# Substitutions in a nanobody modelled against a DUF2969 protein

A helical asparagine, set among hydrophobic side chains and hydrogen-bonded by the binder, marks the centre of this site on the DUF2969 domain-containing protein from Loigolactobacillus. All structures and effects described here are computed, and none has been confirmed by experiment.

Target sequence: MAKQPTKIELKLQDEQLAGKTVQAVFDGKKQIGTIEEVDARHFQVLRPSGDTFIARSFNDGLNELIMAYHLHK

Starting nanobody: EVQLVESGGGVVQPGGSLRLSCAASGFTISSYSMYWYRQAAGIERELIASIYSDDSIHYVDSVKGRFTISRDNSENTMYLQMNSLRAEDTGLYYCAAQRFSIRGNIIIILALYWGQGTLVTVSS

Backbone model:
Amino acid sequence: MAKQPTKIELKLQDEQLAGKTVQAVFDGKKQIGTIEEVDARHFQVLRPSGDTFIARSFNDGLNELIMAYHLHK
Amino acid sequence: EVQLVESGGGVVQPGGSLRLSCAASGFTISSYSMYWYRQAAGIERELIASIYSDDSIHYVDSVKGRFTISRDNSENTMYLQMNSLRAEDTGLYYCAAQRFSIRGNIIIILALYWGQGTLVTVSS
């Protein structure tokens, strides 16, 4: 059974972290992760658990955060 | 009706190979990011490989060099080639598909689909 489509709104917000601007992803008031551009092809993705990985683009990093969030929801 | 249907699981010896398929119906995979996850008994479902809508690919460290994700848009099917299989690769393998859009600072999740899983057993 494939799950039906769900329209869910999340928000991006610039945050300062150790002197650098990262983009935080929120579901309402709950932060579900951050994405920091290290360079044009390396985006560091951080979950609240402390898990990290490097994505090749902002959108790829965002894809991973959204999937991880929905898996554990 | 939207469906994702995994196939190709089975029993193999350590060092063996399997090729999994994830056939999609009810939507066209070309504009989706797609994923393979696996779940061993007693463990949370874990990501193993992604192929994004721009065809960029990500693997977790434990499968790099052994697994290859690909898709064939004309067959509307994603694949996972698994080589050099190990006992710790045993589990249920799920495919998933996701699409979202961004407008300003708002992210809208348009679709998120999961398959039912195909079992892979690696045993001596």
């Amino acid at each position: 059974m494939a799950k039906q489509p769900t329209k869910i709104e999340l928000k991006l917000q610039d945050e300062q972290l150790a002197g650098k601007t990262v983009q935080a992803v929120f579901d309402g008031k709950k932060q579900i992760g951050t994405i920091e551009e290290v360079d044009a092809r390396h985006f560091q993705v951080l979950r609240p658990s402390g898990d990290t990985f490097i994505a090749r683009s902002f959108n790829d990093g965002l894809n991973e955060l959204i999937m991880a969030y929905h898996l554990h929801k | 009706e939207v469906q994702l249907v995994e196939s190709g699981g089975g029993v193999v010896q350590p060092g063996g190979s399997l090729r999994l398929s994830c056939a999609a119906s009810g939507f066209t995979i070309s504009s989706y990011s797609m994923y393979w996850y696996r779940q061993a008994a007693g463990i949370e479902r874990e990501l193993i490989a992604s192929i994004y809508s721009d065809d960029s690919i990500h693997y977790v460290d434990s499968v790099k060099g052994r697994f290859t994700i690909s898709r064939d848009n004309s067959e509307n099917t994603m694949y996972l080639q698994m080589n050099s299989l190990r006992a710790e690769d045993t589990g249920l393998y799920y495919c998933a598909a996701q699409r979202f859009s961004i407008r300003g600072n708002i992210i809208i999740i348009l679709a998120l689909y999961w398959g039912q899983g195909t079992l892979v057993t690696v045993s001596s």

Numbering runs sequentially along each chain and follows no antibody scheme. The central asparagine is target Asn63, which bonds to binder Ser33, Tyr35 and Gln98. The nanobody's CDR3 and framework cover the nearby target residues Leu62, Ile66, Met67 and Leu71, while CDR2 faces target Phe53 and Asp60. CDR3 also pairs with the target backbone at Ile8, Leu10 and Leu12. Each step is compared with the parent sequence, meaning the best design up to that point.

1. Applied to this binder, Gln98His + Ile108Leu + Ile109Tyr is predicted to be detrimental to binding. His98 still bonds to target Asn63 but no longer to its backbone, and binder Tyr35 loses its own bond to that residue. Tyr109 retains backbone pairing and bonds to target His70 while giving up contact with Leu10. Leu108 settles against target Glu9. The losses may outweigh the gains, although no single substitution can be blamed.

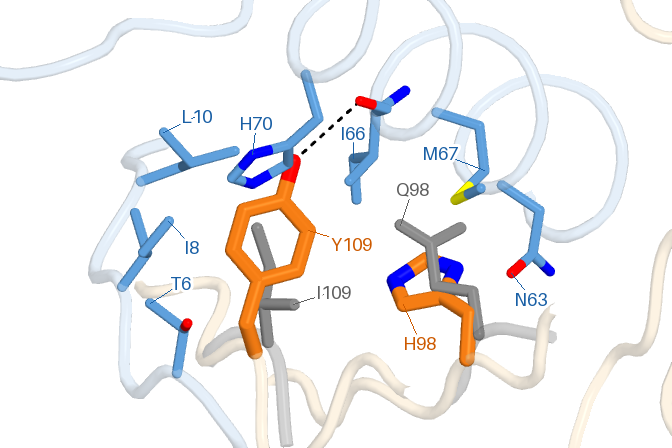
Ile109Tyr and Gln98His, with old side chains in gray, new ones in orange, and target residues including Ile8, Leu10, Asn63 and His70 in blue. Dashes in these pictures mark polar contacts in a single prediction; the description keeps to bonds found in a majority of the models.

2. Versus the parent sequence, Ile107Arg + Leu110Arg + Leu112Phe is predicted to bind far worse. The variant cannot be placed reliably on the target, so only the old contacts offer clues. Binder Ile107 lies among target Leu10, Leu12 and Leu62, Leu110 grazes target Pro5, and Leu112 rests on target Met67 and His70. Forcing a long, charged arginine into the leucine cluster is a plausible cause.

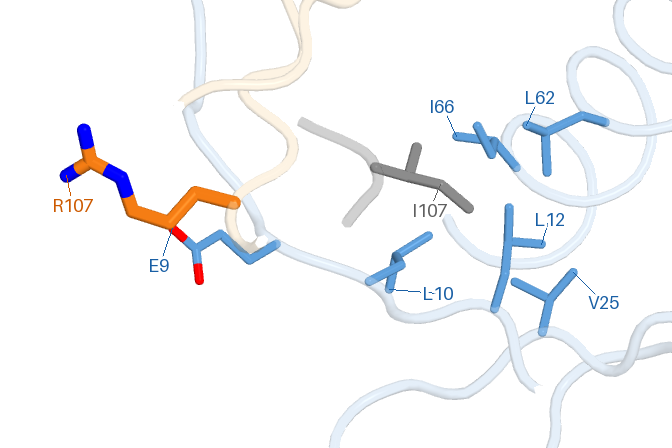
Ile107Arg, laid onto the earlier design's pose, with target Leu10, Leu12, Val25 and Leu62.

3. Modelled binding with Ser56Phe + Leu110Ser + Leu112Met worsens sharply, and again no dependable complex emerges. Phenylalanine cannot reproduce the hydrogen bond from binder Ser56 to target Asp60, and its bulky ring may suit that acidic surface poorly. The CDR3 substitutions, near target Pro5, Met67 and His70, could also contribute. The starting design remains the parent.

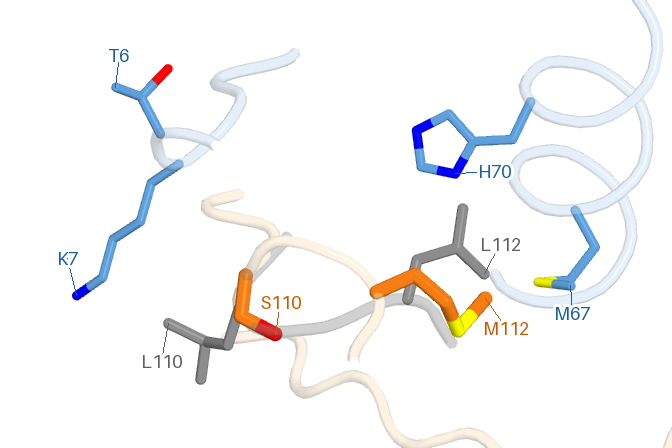
Leu112Met and Leu110Ser with target Thr6, Lys7, Met67 and His70.

4. If the binder takes on His58Tyr + Ile108Thr, its engagement with the target is expected to be enhanced. In CDR2, Tyr58 lies against target Phe53 as the histidine did, perhaps offering a better aromatic surface. In CDR3, Thr108 meets target Lys7, whereas the isoleucine only brushed Ile8 and Glu9. Binder Ser50 and Tyr52 also gain hydrogen bonds to target Glu64. The credit cannot be divided, and both substitutions are carried forward.

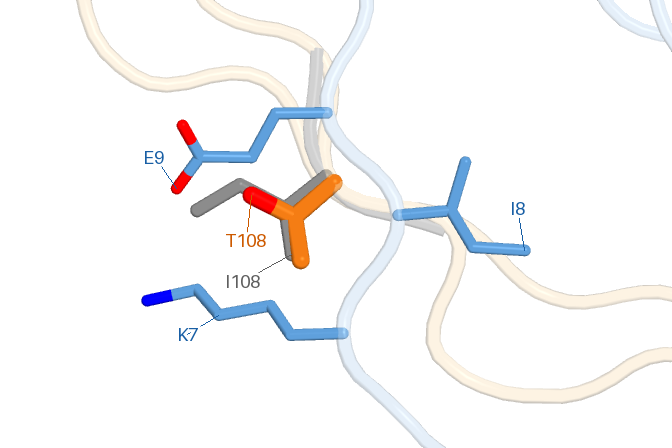
Ile108Thr beside target Lys7, Ile8 and Glu9.

5. Applied to the new parent, Ser56Asn is predicted to benefit binding. The asparagine keeps this CDR2 position's hydrogen bond to target Asp60 and adds contact with Arg56. Binder Asp54 gains a bond to target Ser57, although Thr108 parts from target Lys7. The longer polar side chain probably fits this charged patch more fully than serine does. Ser56Asn joins the parent sequence.

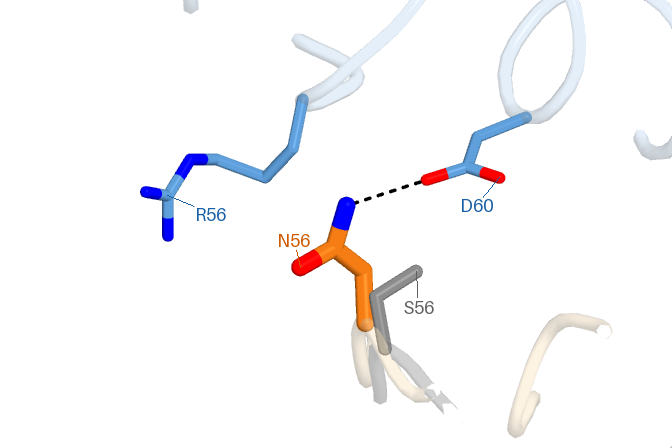
Ser56Asn with target Arg56 and Asp60.

6. Compared with the parent sequence, Leu110Ile is computed to bind about equally well. The leucine makes only glancing contact with target Lys7, and the isoleucine does the same with Gln4. This CDR3 side chain appears too peripheral for a change in branching to matter, and Leu110 stays.

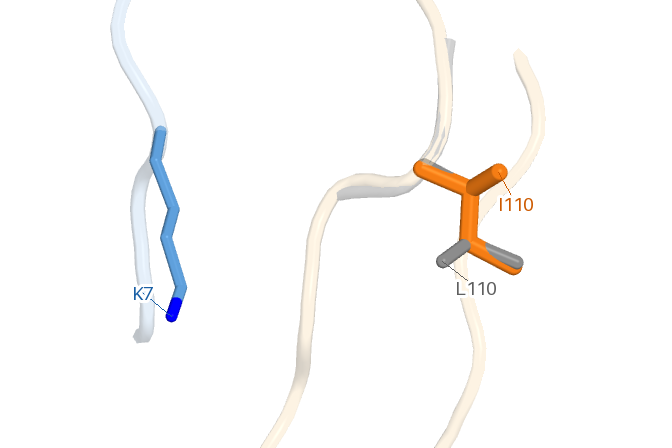
Leu110Ile near target Lys7.

7. Predicted binding with Gln98Leu + Ile106Thr + Ala111Gly improves. Leu98 gives up the glutamine's hydrogen bonds and nestles against target Asn63, Ile66 and Met67. Thr106 stays against target Glu9 and now bonds to Lys11, a reasonable match for the strand's charged face. Position 111 has no lasting contact before or after. Bonds to target Glu64 disappear, as does a bond from binder Asn105 to the backbone of target Leu12, so the contacts do not readily explain the gain. All three CDR3 substitutions are carried forward as a group.

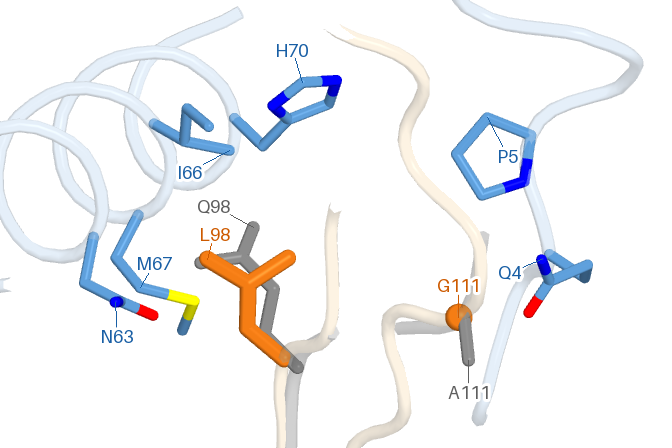
Gln98Leu and Ala111Gly with target Pro5, Asn63, Ile66 and Met67.

8. If the binder takes on Arg99Gly, its engagement is expected to be preserved. Neither residue holds a persistent contact with the target from this CDR3 position, which may be why removing a large charged side chain matters so little. Elsewhere, the bonds to target Glu64 return and binder Arg45 leaves target Leu71. The parent keeps Arg99.

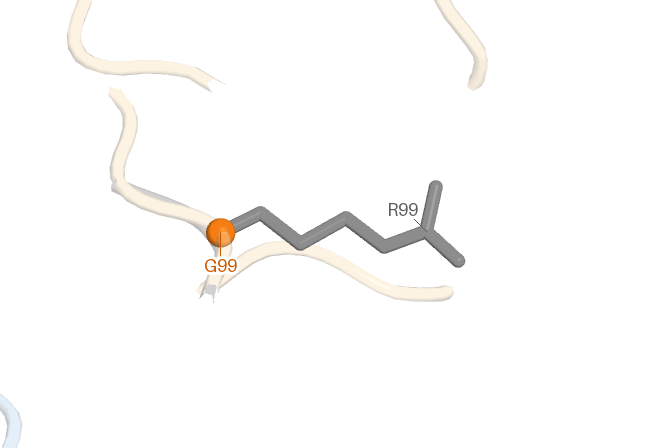
Arg99Gly, with no target residue near enough to be drawn.

9. In this binder, Leu98Asn is predicted to be neutral for binding. Asn98 hydrogen-bonds to target Asn63, including its backbone, and still touches Met67 but no longer Ile66. Binder Tyr35 loses its bond to target Asn63, while Ile102 reaches target Leu12. Polar bonding and nonpolar packing seem to trade about evenly at this mixed surface. Leu98 is retained.

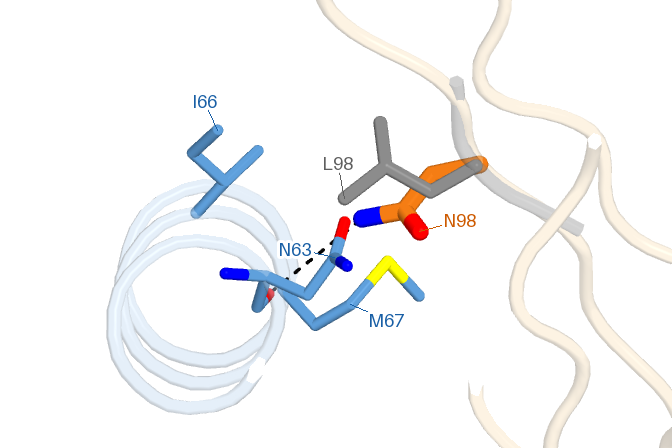
Leu98Asn with target Asn63, Ile66 and Met67.

10. Versus the parent sequence, Asn105Ser + Thr106Ile is modelled to bind about as well. Ser105 preserves the backbone pairing with target Leu12 but loses the packing against it. Ile106 restores the original contacts with target Glu9 and Lys11 at the cost of the threonine's hydrogen bond. This suggests that neither side chain is critical so long as the strands pair. The parent is unchanged.

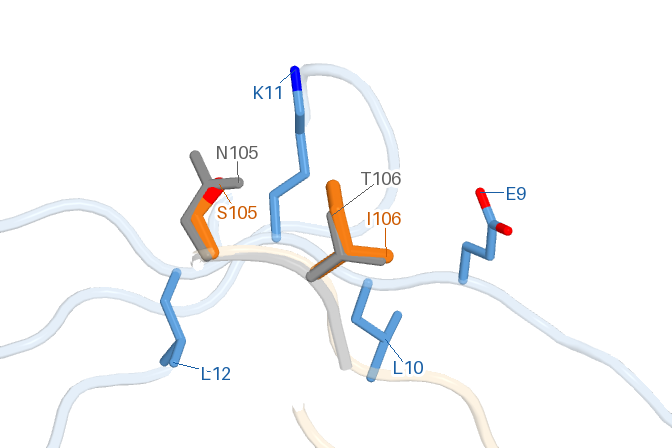
Thr106Ile and Asn105Ser along target Glu9, Leu10, Lys11 and Leu12.

11. Computed binding with Asp54Ser + Ile107Val + Leu112Asn holds. Binder Asp54 bonds to target Ser57 but sits near the like charge of Asp60, whereas Ser54 bonds directly to Asp60. Val107 keeps the isoleucine's contacts in the leucine cluster. Asn112 exchanges packing against target Met67 and His70 for a hydrogen bond to His70, and binder Tyr52 bonds to target Glu64. The effects may be small or may cancel, and none of the substitutions is adopted.

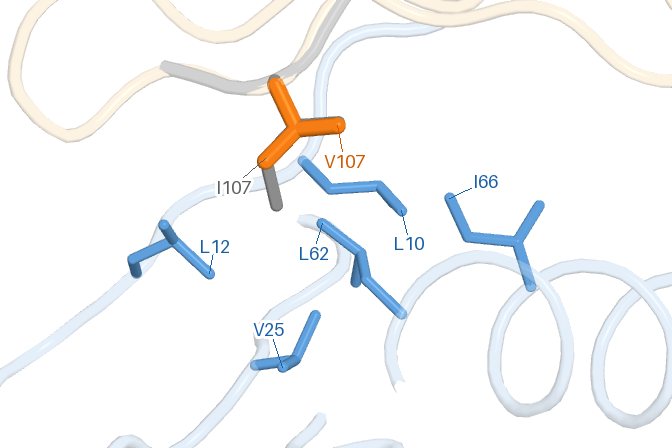
Ile107Val among target Leu10, Leu12, Val25, Leu62 and Ile66.

12. With Ser33Thr + Leu112Thr, the binder's engagement is expected to be maintained. In CDR1, Thr33 keeps the bond to target Asn63 and adds packing there. Thr112 touches and bonds to target His70 but leaves Met67. Binder Tyr35 gains a bond to the backbone of target Asn63, while Tyr37 loses contact with target Met67. New polar contacts may offset the thinner cover of the methionine. The parent stays as it is.

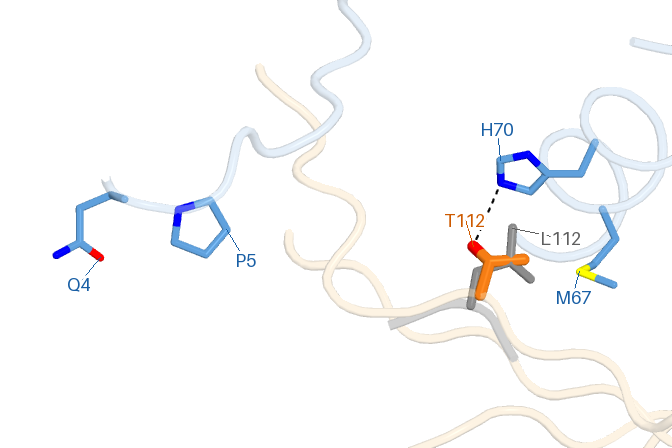
Leu112Thr with target Gln4, Pro5, Met67 and His70.

13. Applied to the parent, Leu98Phe + Gly111Val is predicted to harm binding. Phe98 touches target Asn63, Ile66 and Met67 just as leucine does, and Val111, like glycine, has no stable partner. Hydrogen bonds even appear elsewhere, to target Glu64 and Arg47, so the contacts do not account for the decline. The ring may crowd the helix, or valine may restrict the CDR3 backbone. The pair is dropped.

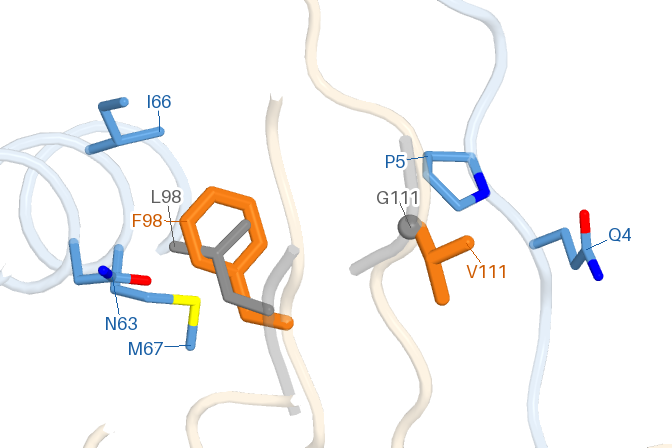
Leu98Phe and Gly111Val with target Pro5, Asn63, Ile66 and Met67.

14. Relative to the parent sequence, Ile107Val alone is computed to bind about equally well. Valine maintains the backbone bond to target Leu10 and the contacts with Leu10, Leu12 and Leu62, while binder Ser50 and Tyr52 regain their bonds to target Glu64. The cluster apparently accepts a slightly smaller branched, nonpolar side chain. Ile107 remains.

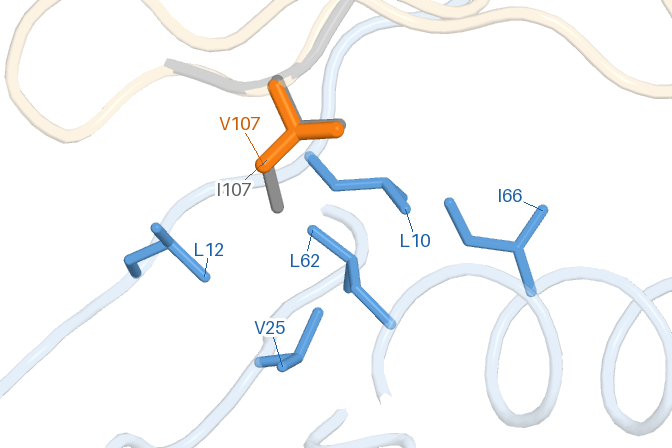
Ile107Val facing target Leu10, Leu12, Val25 and Leu62.

15. Modelled binding with Leu112Phe holds steady. The ring covers target Met67 and His70 as leucine does and extends to Pro5, with no evident benefit. Its tolerance here suggests that the arginines were the difficulty in step 2, although the parent has changed since then. Leu112 is kept.

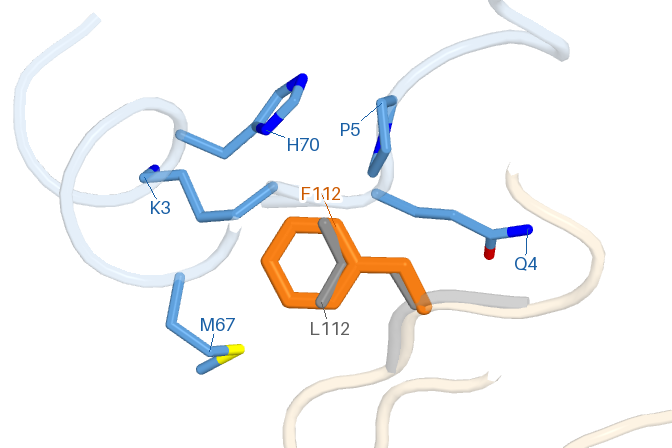
Leu112Phe with target Gln4, Pro5, Met67 and His70.

16. If the binder takes on Tyr52Phe + Leu110Lys, its engagement is predicted to be preserved. Phe52 stays against target Asp60 and Asn63 and also meets Phe53, so the hydroxyl of this CDR2 tyrosine looks dispensable. Lys110 bonds to target Gln4 through its backbone, an interaction that needs no particular side chain. Neither substitution is carried forward.

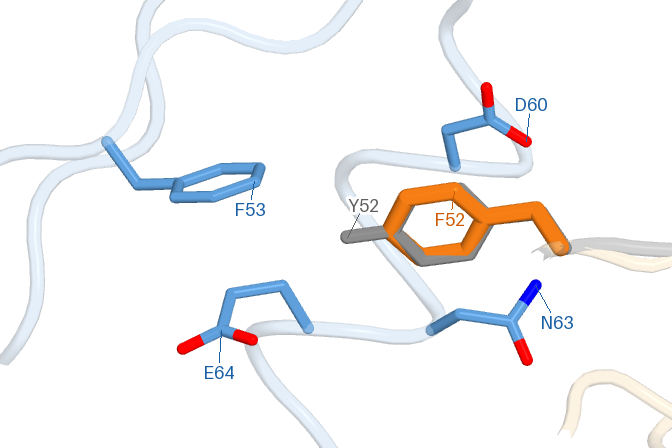
Tyr52Phe with target Phe53, Asp60, Asn63 and Glu64.

17. Applied alone, Asp54Ser is predicted to be neutral for binding. Serine replaces the like-charge approach to target Asp60 with a hydrogen bond, and binder Tyr52 bonds to target Glu64. The aspartate's bond to target Ser57 is lost, however, which may offset the relief from repulsion. The parent retains Asp54.

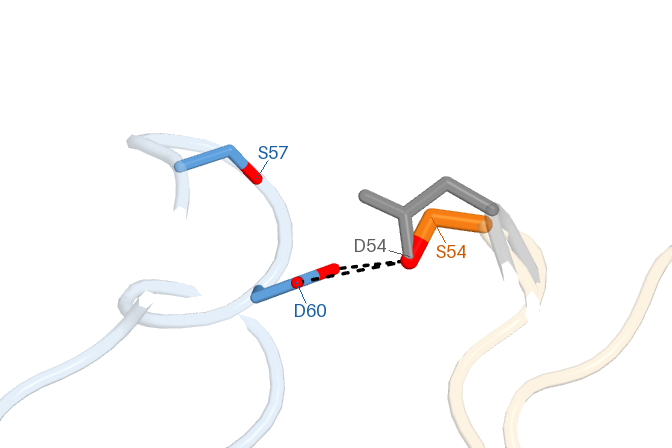
Asp54Ser beside target Ser57 and Asp60.

18. Versus the parent sequence, Tyr52Ile + Thr106Lys + Ile107Trp is predicted to bind far worse. No reliable arrangement of the complex is found. Judging from the old contacts, tryptophan may overfill the space among target Leu10, Leu12 and Leu62. Lys106 would also bring a positive charge near target Lys11, and Ile52 removes the ring lying against target Asp60 and Asn63. Any of these could contribute, and the set is discarded.

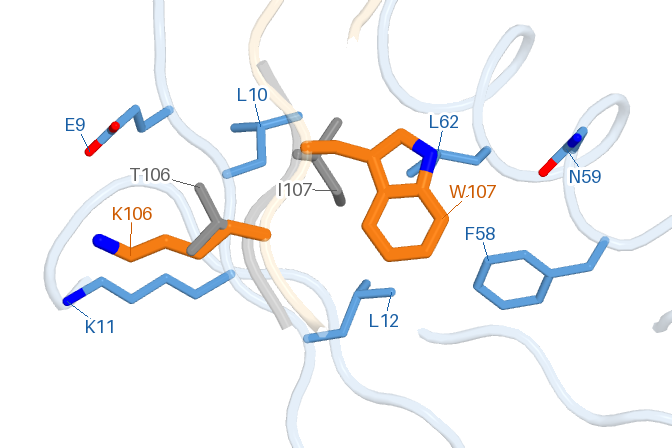
Ile107Trp and Thr106Lys with target Glu9, Leu10, Lys11, Leu12 and Leu62.

The best design overall is the parent sequence established in step 7. It carries Ser56Asn + His58Tyr + Gln98Leu + Ile106Thr + Ile108Thr + Ala111Gly, has a confidently modelled interface, and is predicted to bind far better than the starting nanobody.

Final sequence: EVQLVESGGGVVQPGGSLRLSCAASGFTISSYSMYWYRQAAGIERELIASIYSDDNIYYVDSVKGRFTISRDNSENTMYLQMNSLRAEDTGLYYCAALRFSIRGNTITILGLYWGQGTLVTVSS

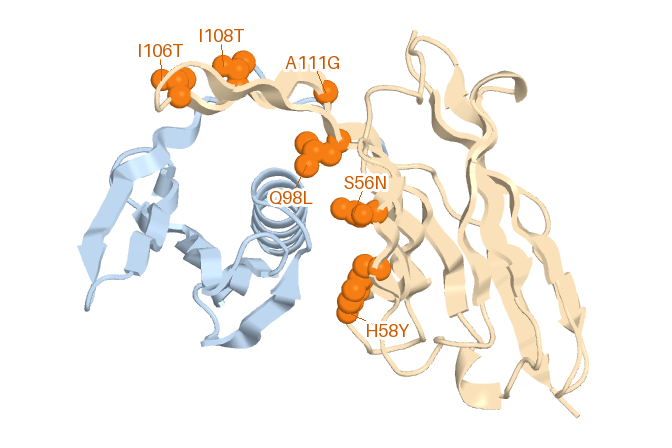
The whole final complex, with the target in pale blue, the binder in pale orange and the side chains that differ from the start as orange spheres.

The predictions favor a binder that pairs with the target's strand while covering its helix. Binder positions 105, 107 and 109 supply the backbone pairing, and 107 suits isoleucine or valine against the target's leucine cluster. On the helix, binder Ser33 and Tyr35 offer hydroxyls to target Asn63, while binder Tyr37, Phe100, Ile102 and Trp114 cover the nonpolar surface. These last four are never varied, so their importance is inferred from contacts alone.

In CDR2, the predictions favor asparagine at 56 facing target Asp60, the only gain traced to a single substitution. Binder Tyr58, Thr106, Thr108 and Gly111 are supported only as members of groups. Position 98 accepts leucine or asparagine, and positions 54, 99, 110 and 112 tolerate some change without gain. Extra hydrogen bonds are a poor guide, since those to target Glu64 appear in better, equal and worse variants alike. The substitutions to avoid, each seen only in combination, are chiefly arginine or tryptophan at 107 and phenylalanine at 56, followed by aromatic rings at 98, tyrosine at 109 and valine at 111.